Biochemist: What is the target, and where does the binder sit?

Structural biologist: It is a CBS domain-containing protein from Halobacteria, possibly just one domain of it. The site spans several helices and adjoining loops, mixing hydrophobic, polar and charged residues.

Biochemist: Here is the target sequence: MMDIFVARLMSSDVRTVSPDTLVENAAQIMLEHDIGSVVVVDEENQLVGILTTTDFVKIVAEQKPKDQTPVSKYMSTNCITASAQDSIEDVAHSMIEHGFHHMPVVNDEEGVIGMITTTDLTAYLSDSSSVSISN

The starting design is a 78-residue minibinder: SRSEYIKFLLKFLQLMAEGYRKIKRFVRRLMKKDKVSKEDYKEIKEILKEMAEMKEEQKKFAEEFRKERERRRRRRRF

Co-folded model of the target and the binder:
């Protein structure tokens, strides 16, 4: 029914870092922009991984020095991605099925072109209908 | 109906977002601190336990979604 595509809801101003970026620098980016993840890319803007807020829980728990630890040590490399032409219903299903809150949006030519989140989807769907907490 | 399926999706997305928002808020508080206290480490251990429980609950929801999606495909196959 709703043929709304990722391109319509995604953020094109995605924040990227290199694998060698230190965790404290990634944290600063996340704080400054009020975001829950940064995407890790290579020199050609191709997806290498994603570092999320939950990764910082582990970093602090393991007492790693944030000013000496590269993001590559803690980033997730087994990423599920979306294309700009995917439907938002398929993306929602994928997020629920795999438990992901962030999906990088990629294409073959440009690499990482955006990000779509559970917050993006819930905000959109809430605007089009009245929503109640589960029965 | 399609409306009921969308409400079902939204319900689980909201639960996921709410759980994640709580963890995000806690982590942001820690990122702003110069030093992490012993009380903070106790809270971190509790959050890690809560994250593991949420992951198990999410797996159960994912299975329910897979089963529901399969039922709908069987009933509406062309």
């Amino acid at each position: 029914m709703m043929d709304i595509f990722v391109a319509r809801l995604m953020s094109s101003d995605v924040r990227t870092v290199s694998p060698d970026t230190l965790v404290e620098n990634a944290a600063q980016i996340m704080l400054e922009h009020d975001i829950g993840s940064v995407v890790v890319v290579d020199e050609e803007n191709q997806l290498v991984g994603i570092l999320t807020t939950t990764d910082f829980v582990k970093i602090v728990a393991e007492q790693k020095p944030k000013d000496q630890t590269p993001v590559s040590k803690y980033m997730s490399t087994n990423c599920i991605t979306a294309s700009a032409q995917d439907s938002i219903e398929d993306v929602a299903h994928s997020m629920i099925e795999h438990g992901f809150h962030h999906m990088p949006v990629v294409n073959d030519e440009e690499g990482v072109i955006g990000m779509i989140t559970t917050t993006d989807l819930t905000a959109y769907l809430s605007d089009s209908s009245s929503v109640s907490i589960s029965n | 109906s399609r409306s009921e399926y969308i409400k079902f999706l939204l319900k689980f997305l909201q639960l996921m977002a709410e759980g994640y928002r709580k963890i995000k808020r806690f982590v942001r508080r820690l990122m702003k601190k110069d030093k992490v206290s012993k009380e903070d480490y106790k809270e971190i251990k509790e959050i890690l336990k809560e994250m593991a429980e949420m992951k198990e609950e999410q797996k159960k929801f994912a299975e329910e979604f897979r089963k529901e999606r399969e039922r709908r495909r069987r009933r509406r196959r062309f």

How should I read the outcomes?

Structural biologist: All structures and outcomes are computed, and none is confirmed by experiment. Each round mutates the current lead and is compared with it.

Biochemist: What does I47M do in the binder's second helix?

Structural biologist: The modelled interface improves, making this the current lead. Isoleucine only grazes target V57, whereas methionine rests against it, probably because the longer, flexible chain reaches further. Binder F65 also gains contact with target E97.

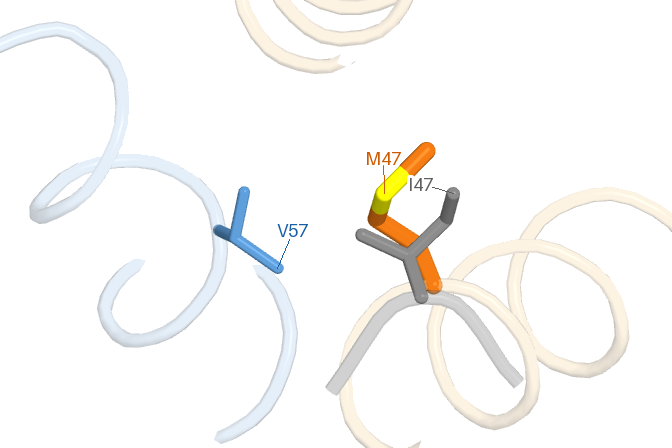
I47M beside target V57, with the old side chain gray, the new one orange and target residues blue. Dashes in these pictures mark polar contacts in a single prediction; a bond that most other predictions lack is treated as absent in the text.

Biochemist: And R2W, at the start of the first helix?

Structural biologist: The modelled interface is essentially unchanged, so the current lead stays. Arginine and tryptophan both lie against target M1, and the aromatic ring finds no new partner.

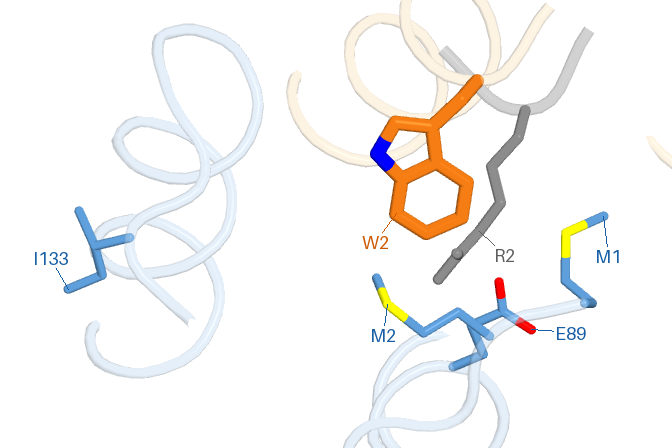
R2W near target M1, M2, E89 and I133.

Biochemist: What about L13M, further along that helix?

Structural biologist: The modelled interface deteriorates. Leucine touches target A92, I96 and L121. Methionine gives up A92 while adding target T118 and a backbone hydrogen bond to T122. Branched leucine may fit this hydrophobic patch better, and it stays.

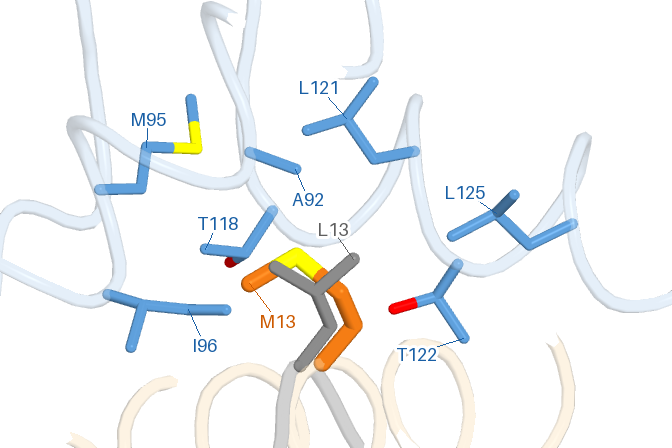
L13M among target A92, I96, T118, L121 and T122.

Biochemist: How does Y5N/R28E fare, both in the first helix?

Structural biologist: The pair is dropped, as the modelled interface deteriorates. Asparagine loses the tyrosine's packing and hydrogen bond with target H93. Glutamate replaces a salt bridge to target D34 with a nearby like charge. Either change could be responsible.

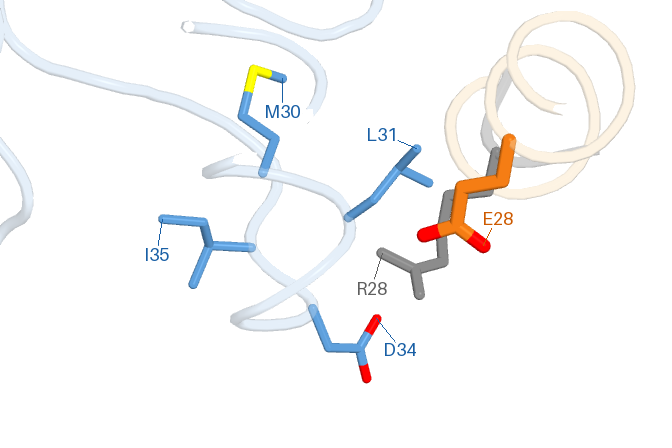
R28E near target L31 and D34.

Biochemist: And K24I/A62I, one in each helix?

Structural biologist: Here too the modelled interface deteriorates. Binder position 24 moves from target I35 and G36 to T53. Isoleucine 62 adds contact with target I96, but binder Q58 loses its hydrogen bond to that residue's backbone, and binder R69 its salt bridge to target E97. Those polar losses may outweigh the added packing.

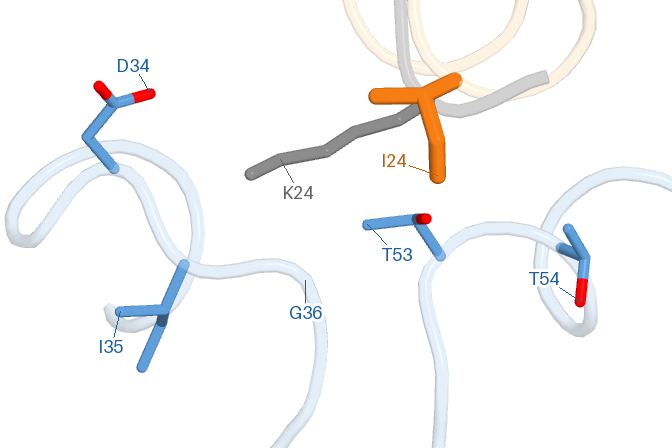
K24I near target I35, G36 and T53.

Biochemist: What happens with M16V/K24D in the first helix?

Structural biologist: The modelled interface deteriorates. Methionine reaches target M95, I96 and G99, while the shorter valine holds no steady contact. Aspartate only brushes target G36 and T53. Lost reach is a plausible cause at both positions.

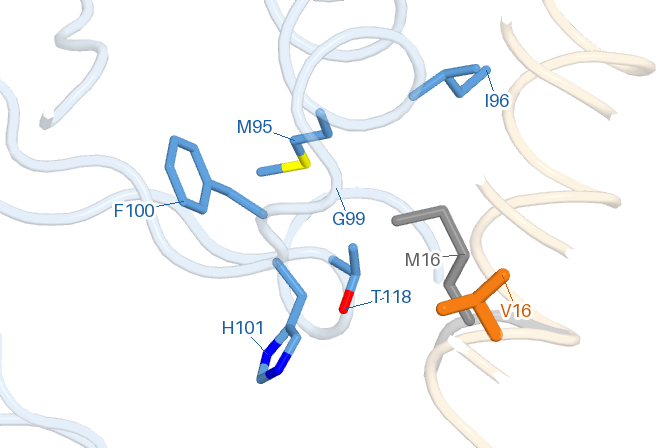
M16V beside target M95, I96, G99 and H101.

Biochemist: What about I23T/I44A, across the two helices?

Structural biologist: With these the modelled interface improves, and both join the current lead. Isoleucine 23 hardly meets the target, but threonine hydrogen-bonds to target T53 and nestles against V57, which seems to suit its hydroxyl and methyl groups. Alanine 44 keeps contact with target V60 and A61 using less bulk. Neither mutation can be credited alone.

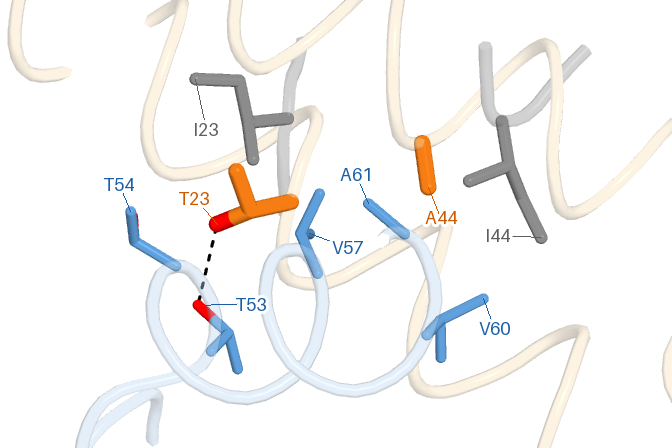
I23T and I44A with target T53, V57, V60 and A61.

Biochemist: And M16S/K45W, again one per helix?

Structural biologist: The modelled interface deteriorates. Serine retains only target T118 from methionine's broad set of neighbours, which includes M95, I96 and the loop from G99 to H101. Tryptophan adds a hydrogen bond to the backbone of target A61, apparently too little to compensate.

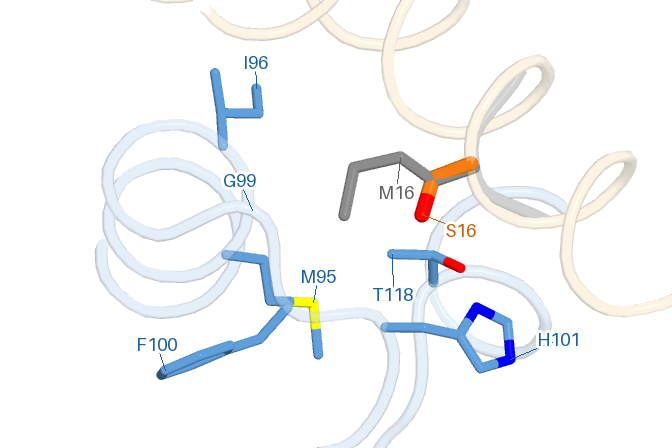
M16S beside target M95, I96, H101 and T118.

Biochemist: What comes of L9R/R72I?

Structural biologist: The modelled interface holds about level, and neither is kept. In the first helix, arginine 9 retains target I96 but leaves A92 and H93. In the second, isoleucine 72 loses salt bridges to target D3 and E89. The contacts do not explain why these losses are tolerated.

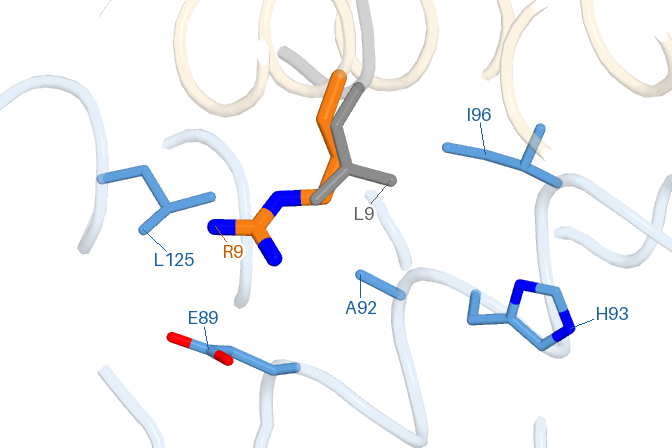
L9R near target A92, H93 and I96.

Biochemist: And F26L/R28Y in the first helix?

Structural biologist: That pair makes the modelled interface deteriorate. Leucine loses the phenylalanine's contact with target V57 and V60. Tyrosine trades the salt bridge with target D34 for hydrogen bonds to the backbone of M30 and I35. The missing ring at 26, the missing charge at 28, or both may matter.

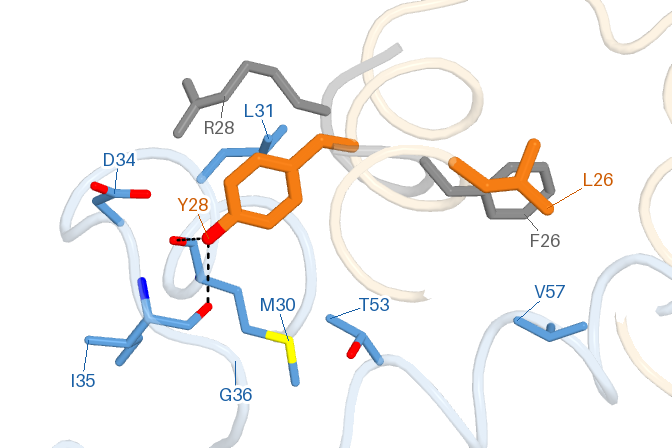
F26L and R28Y with target M30, D34, I35 and V57.

Biochemist: How about R2T/Y20L in the same helix?

Structural biologist: The modelled interface improves, and the current lead takes both. Threonine gives up a salt bridge that arginine now makes with target E89. Leucine stays against target H101 and H102 without tyrosine's hydrogen bonds to G36 and H102. Elsewhere, binder R69 gains a hydrogen bond to target S94, and binder R76 a salt bridge to target E89. The binder may seat better overall, though the mutations' shares cannot be separated.

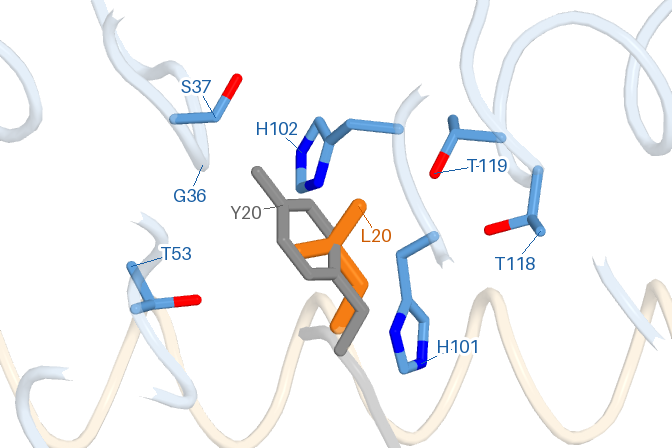
Y20L beside target G36, H101 and H102.

Biochemist: What does L10F/Q14M do, a turn apart in the first helix?

Structural biologist: It leaves the modelled interface much the same, so the current lead stands. Binder position 10 still touches target L125, and position 14 still touches target T122. Neither finds a new partner.

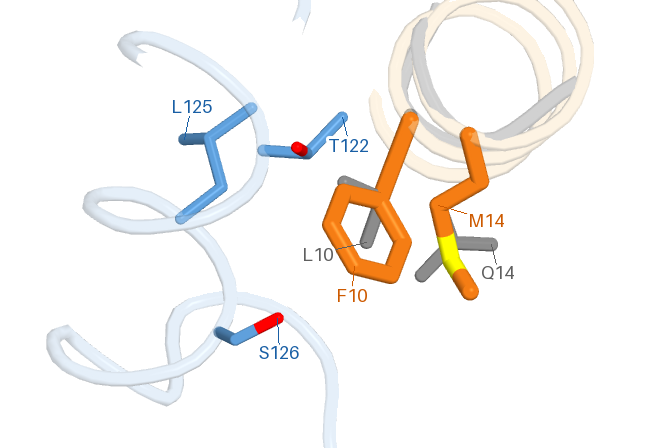
L10F and Q14M with target T122, L125 and S126.

Biochemist: And L10F/M16V?

Structural biologist: The modelled interface deteriorates sharply. Phenylalanine keeps target L125, but valine touches only H101 and T118, abandoning M95, I96 and G99. Binder L13 also loses target A92 and I96. Since L10F is tolerated alongside Q14M, suspicion falls on valine, which is short and less suited to a helix.

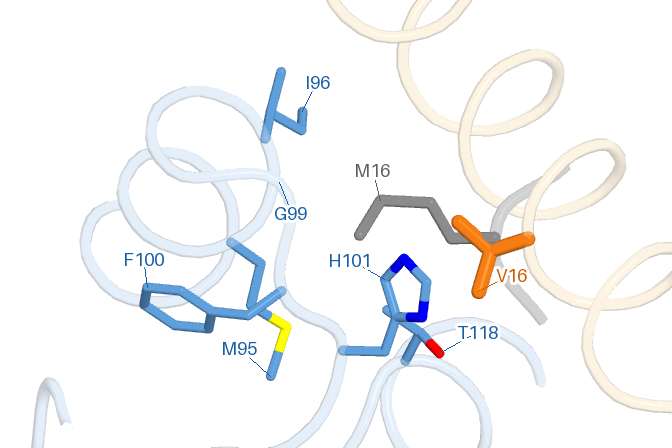
M16V among target M95, I96, H101 and T118.

Biochemist: What about L10F/A17K, also in the first helix?

Structural biologist: Again the modelled interface deteriorates greatly. Phenylalanine spreads from target L125 onto T122, S126 and I133. Alanine sits against target T118, whereas lysine moves to T119 and hydrogen-bonds to T122. Despite the added contacts, the extra bulk may disturb how the helix lies.

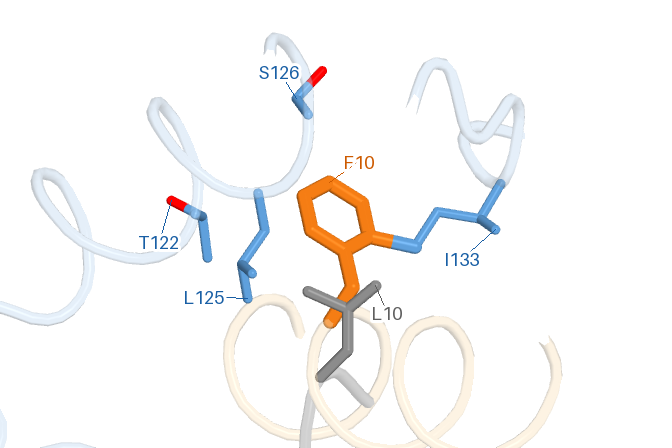
L10F near target T122, L125, S126 and I133.

Biochemist: And L10F/R69K?

Structural biologist: The modelled interface deteriorates. Phenylalanine adds target T122 and S126. In the second helix, lysine keeps the salt bridge to target D90 and contact with H93, but loses the bridge to E97 and hydrogen bonds to S94 and the D90 backbone. Arginine's broad guanidinium group probably sustains a network that lysine cannot, though R69K is not isolated here.

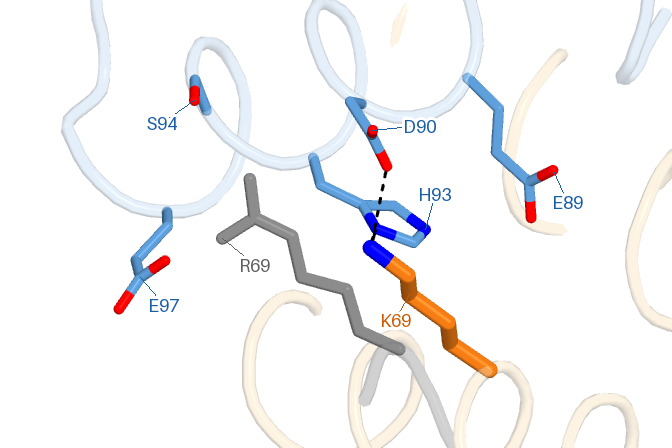
R69K beside target D90, H93, S94 and E97.

Biochemist: How does K24D/R76A turn out?

Structural biologist: The modelled interface deteriorates markedly. In the current lead, binder K24 forms a salt bridge with target D34, and binder R76, late in the second helix, pairs with target E89 and D90. Aspartate hydrogen-bonds to target T53 instead, and alanine has no steady partner. Removing positive charge opposite these acidic patches is the likely cost.

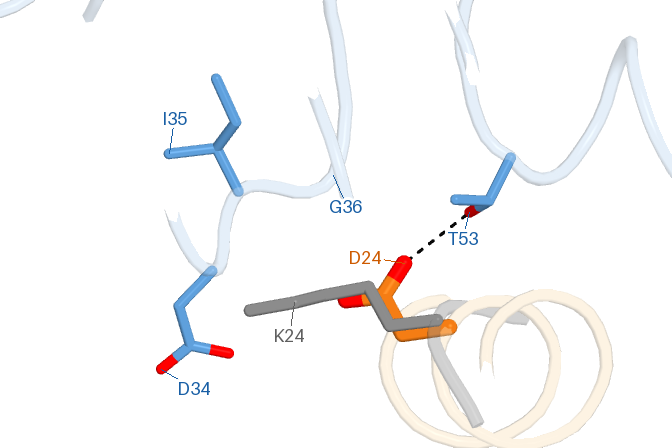
K24D near target D34, I35, G36 and T53.

Biochemist: What about L9N/M47R, one in each helix?

Structural biologist: The modelled interface deteriorates by a wide margin. Asparagine only skims target A92 and I96, where leucine makes close contact, and arginine loses methionine's hold on target V57. Polar side chains seem poorly matched to these surfaces, although position 9 tolerates arginine in L9R/R72I.

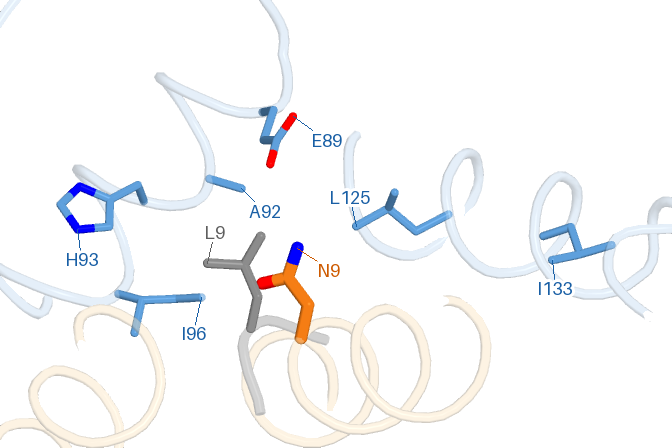
L9N near target A92, H93, I96 and L125.

Biochemist: And A17K by itself?

Structural biologist: The modelled interface deteriorates, so alanine stays. Lysine leaves target T118 for T122, while binder L13 and Q14 lose their interactions with T122. This suggests little room for a long, charged chain. The decline is smaller than with L10F/A17K, so phenylalanine may not be harmless in every setting.

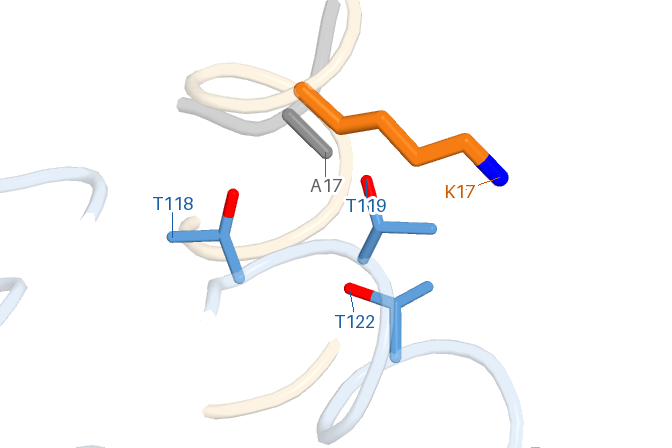
A17K beside target T118, T119 and T122.

Biochemist: What does L20H/Y41H do, one in each helix?

Structural biologist: The modelled interface deteriorates steeply, and the current lead stands. Histidine 20 keeps leucine's contacts with target H101 and H102, adding G36 and a hydrogen bond to H102. Histidine 41 still touches target Q63 but swaps tyrosine's packing against V60 for a hydrogen bond to its backbone. Elsewhere, binder L9, L13 and M16 lose target H93, A92 and M95, respectively. Position 20 may suit a nonpolar chain better than a hydrogen-bonding ring such as tyrosine or histidine, though no round isolates it.

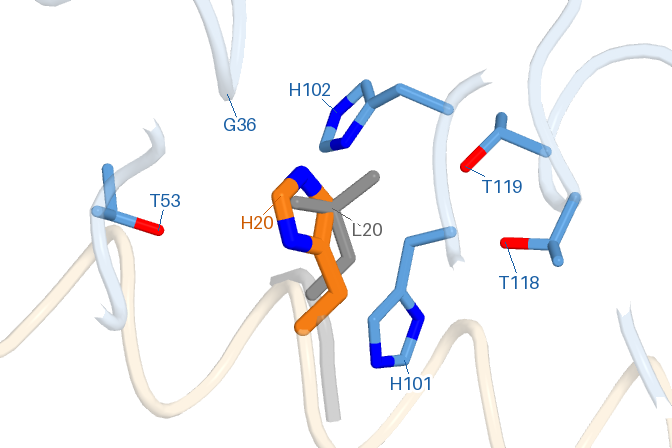
L20H beside target G36, H101 and H102.

Biochemist: Which design comes out best overall?

Structural biologist: The one carrying R2T/Y20L/I23T/I44A/I47M. Its modelled interface improves greatly on the start and is predicted with confidence. Its sequence is: STSEYIKFLLKFLQLMAEGLRKTKRFVRRLMKKDKVSKEDYKEAKEMLKEMAEMKEEQKKFAEEFRKERERRRRRRRF

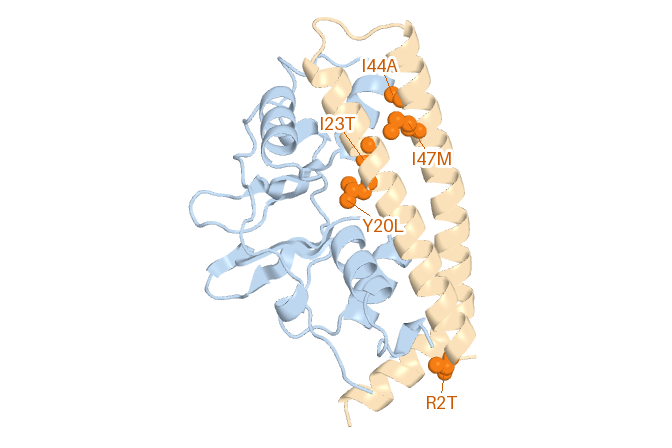
The final complex, with the target pale blue, the binder pale orange and side chains that differ from the start as orange spheres.

Biochemist: So what does this target want from a binder?

Structural biologist: The predictions favor a hydrophobic centre on the binder's first helix: L13 and M16 around target I96, a small A17 against target T118, and L20 beside target H101 and H102. Nearby, binder T23 offers a hydroxyl to target T53, while binder F26, A44 and M47 cover the target's V57 and V60 patch.

On either side they favor positive charge, with binder K24 and R28 facing target D34, and binder R69 and R76 facing target E89, D90 and E97.

They disfavor short side chains at binder position 16, methionine at 13, lysine at 17 and acidic residues opposite target D34. Much of this rests on paired mutations, so the clearest individual preferences are leucine at 13, alanine at 17 and methionine at 47.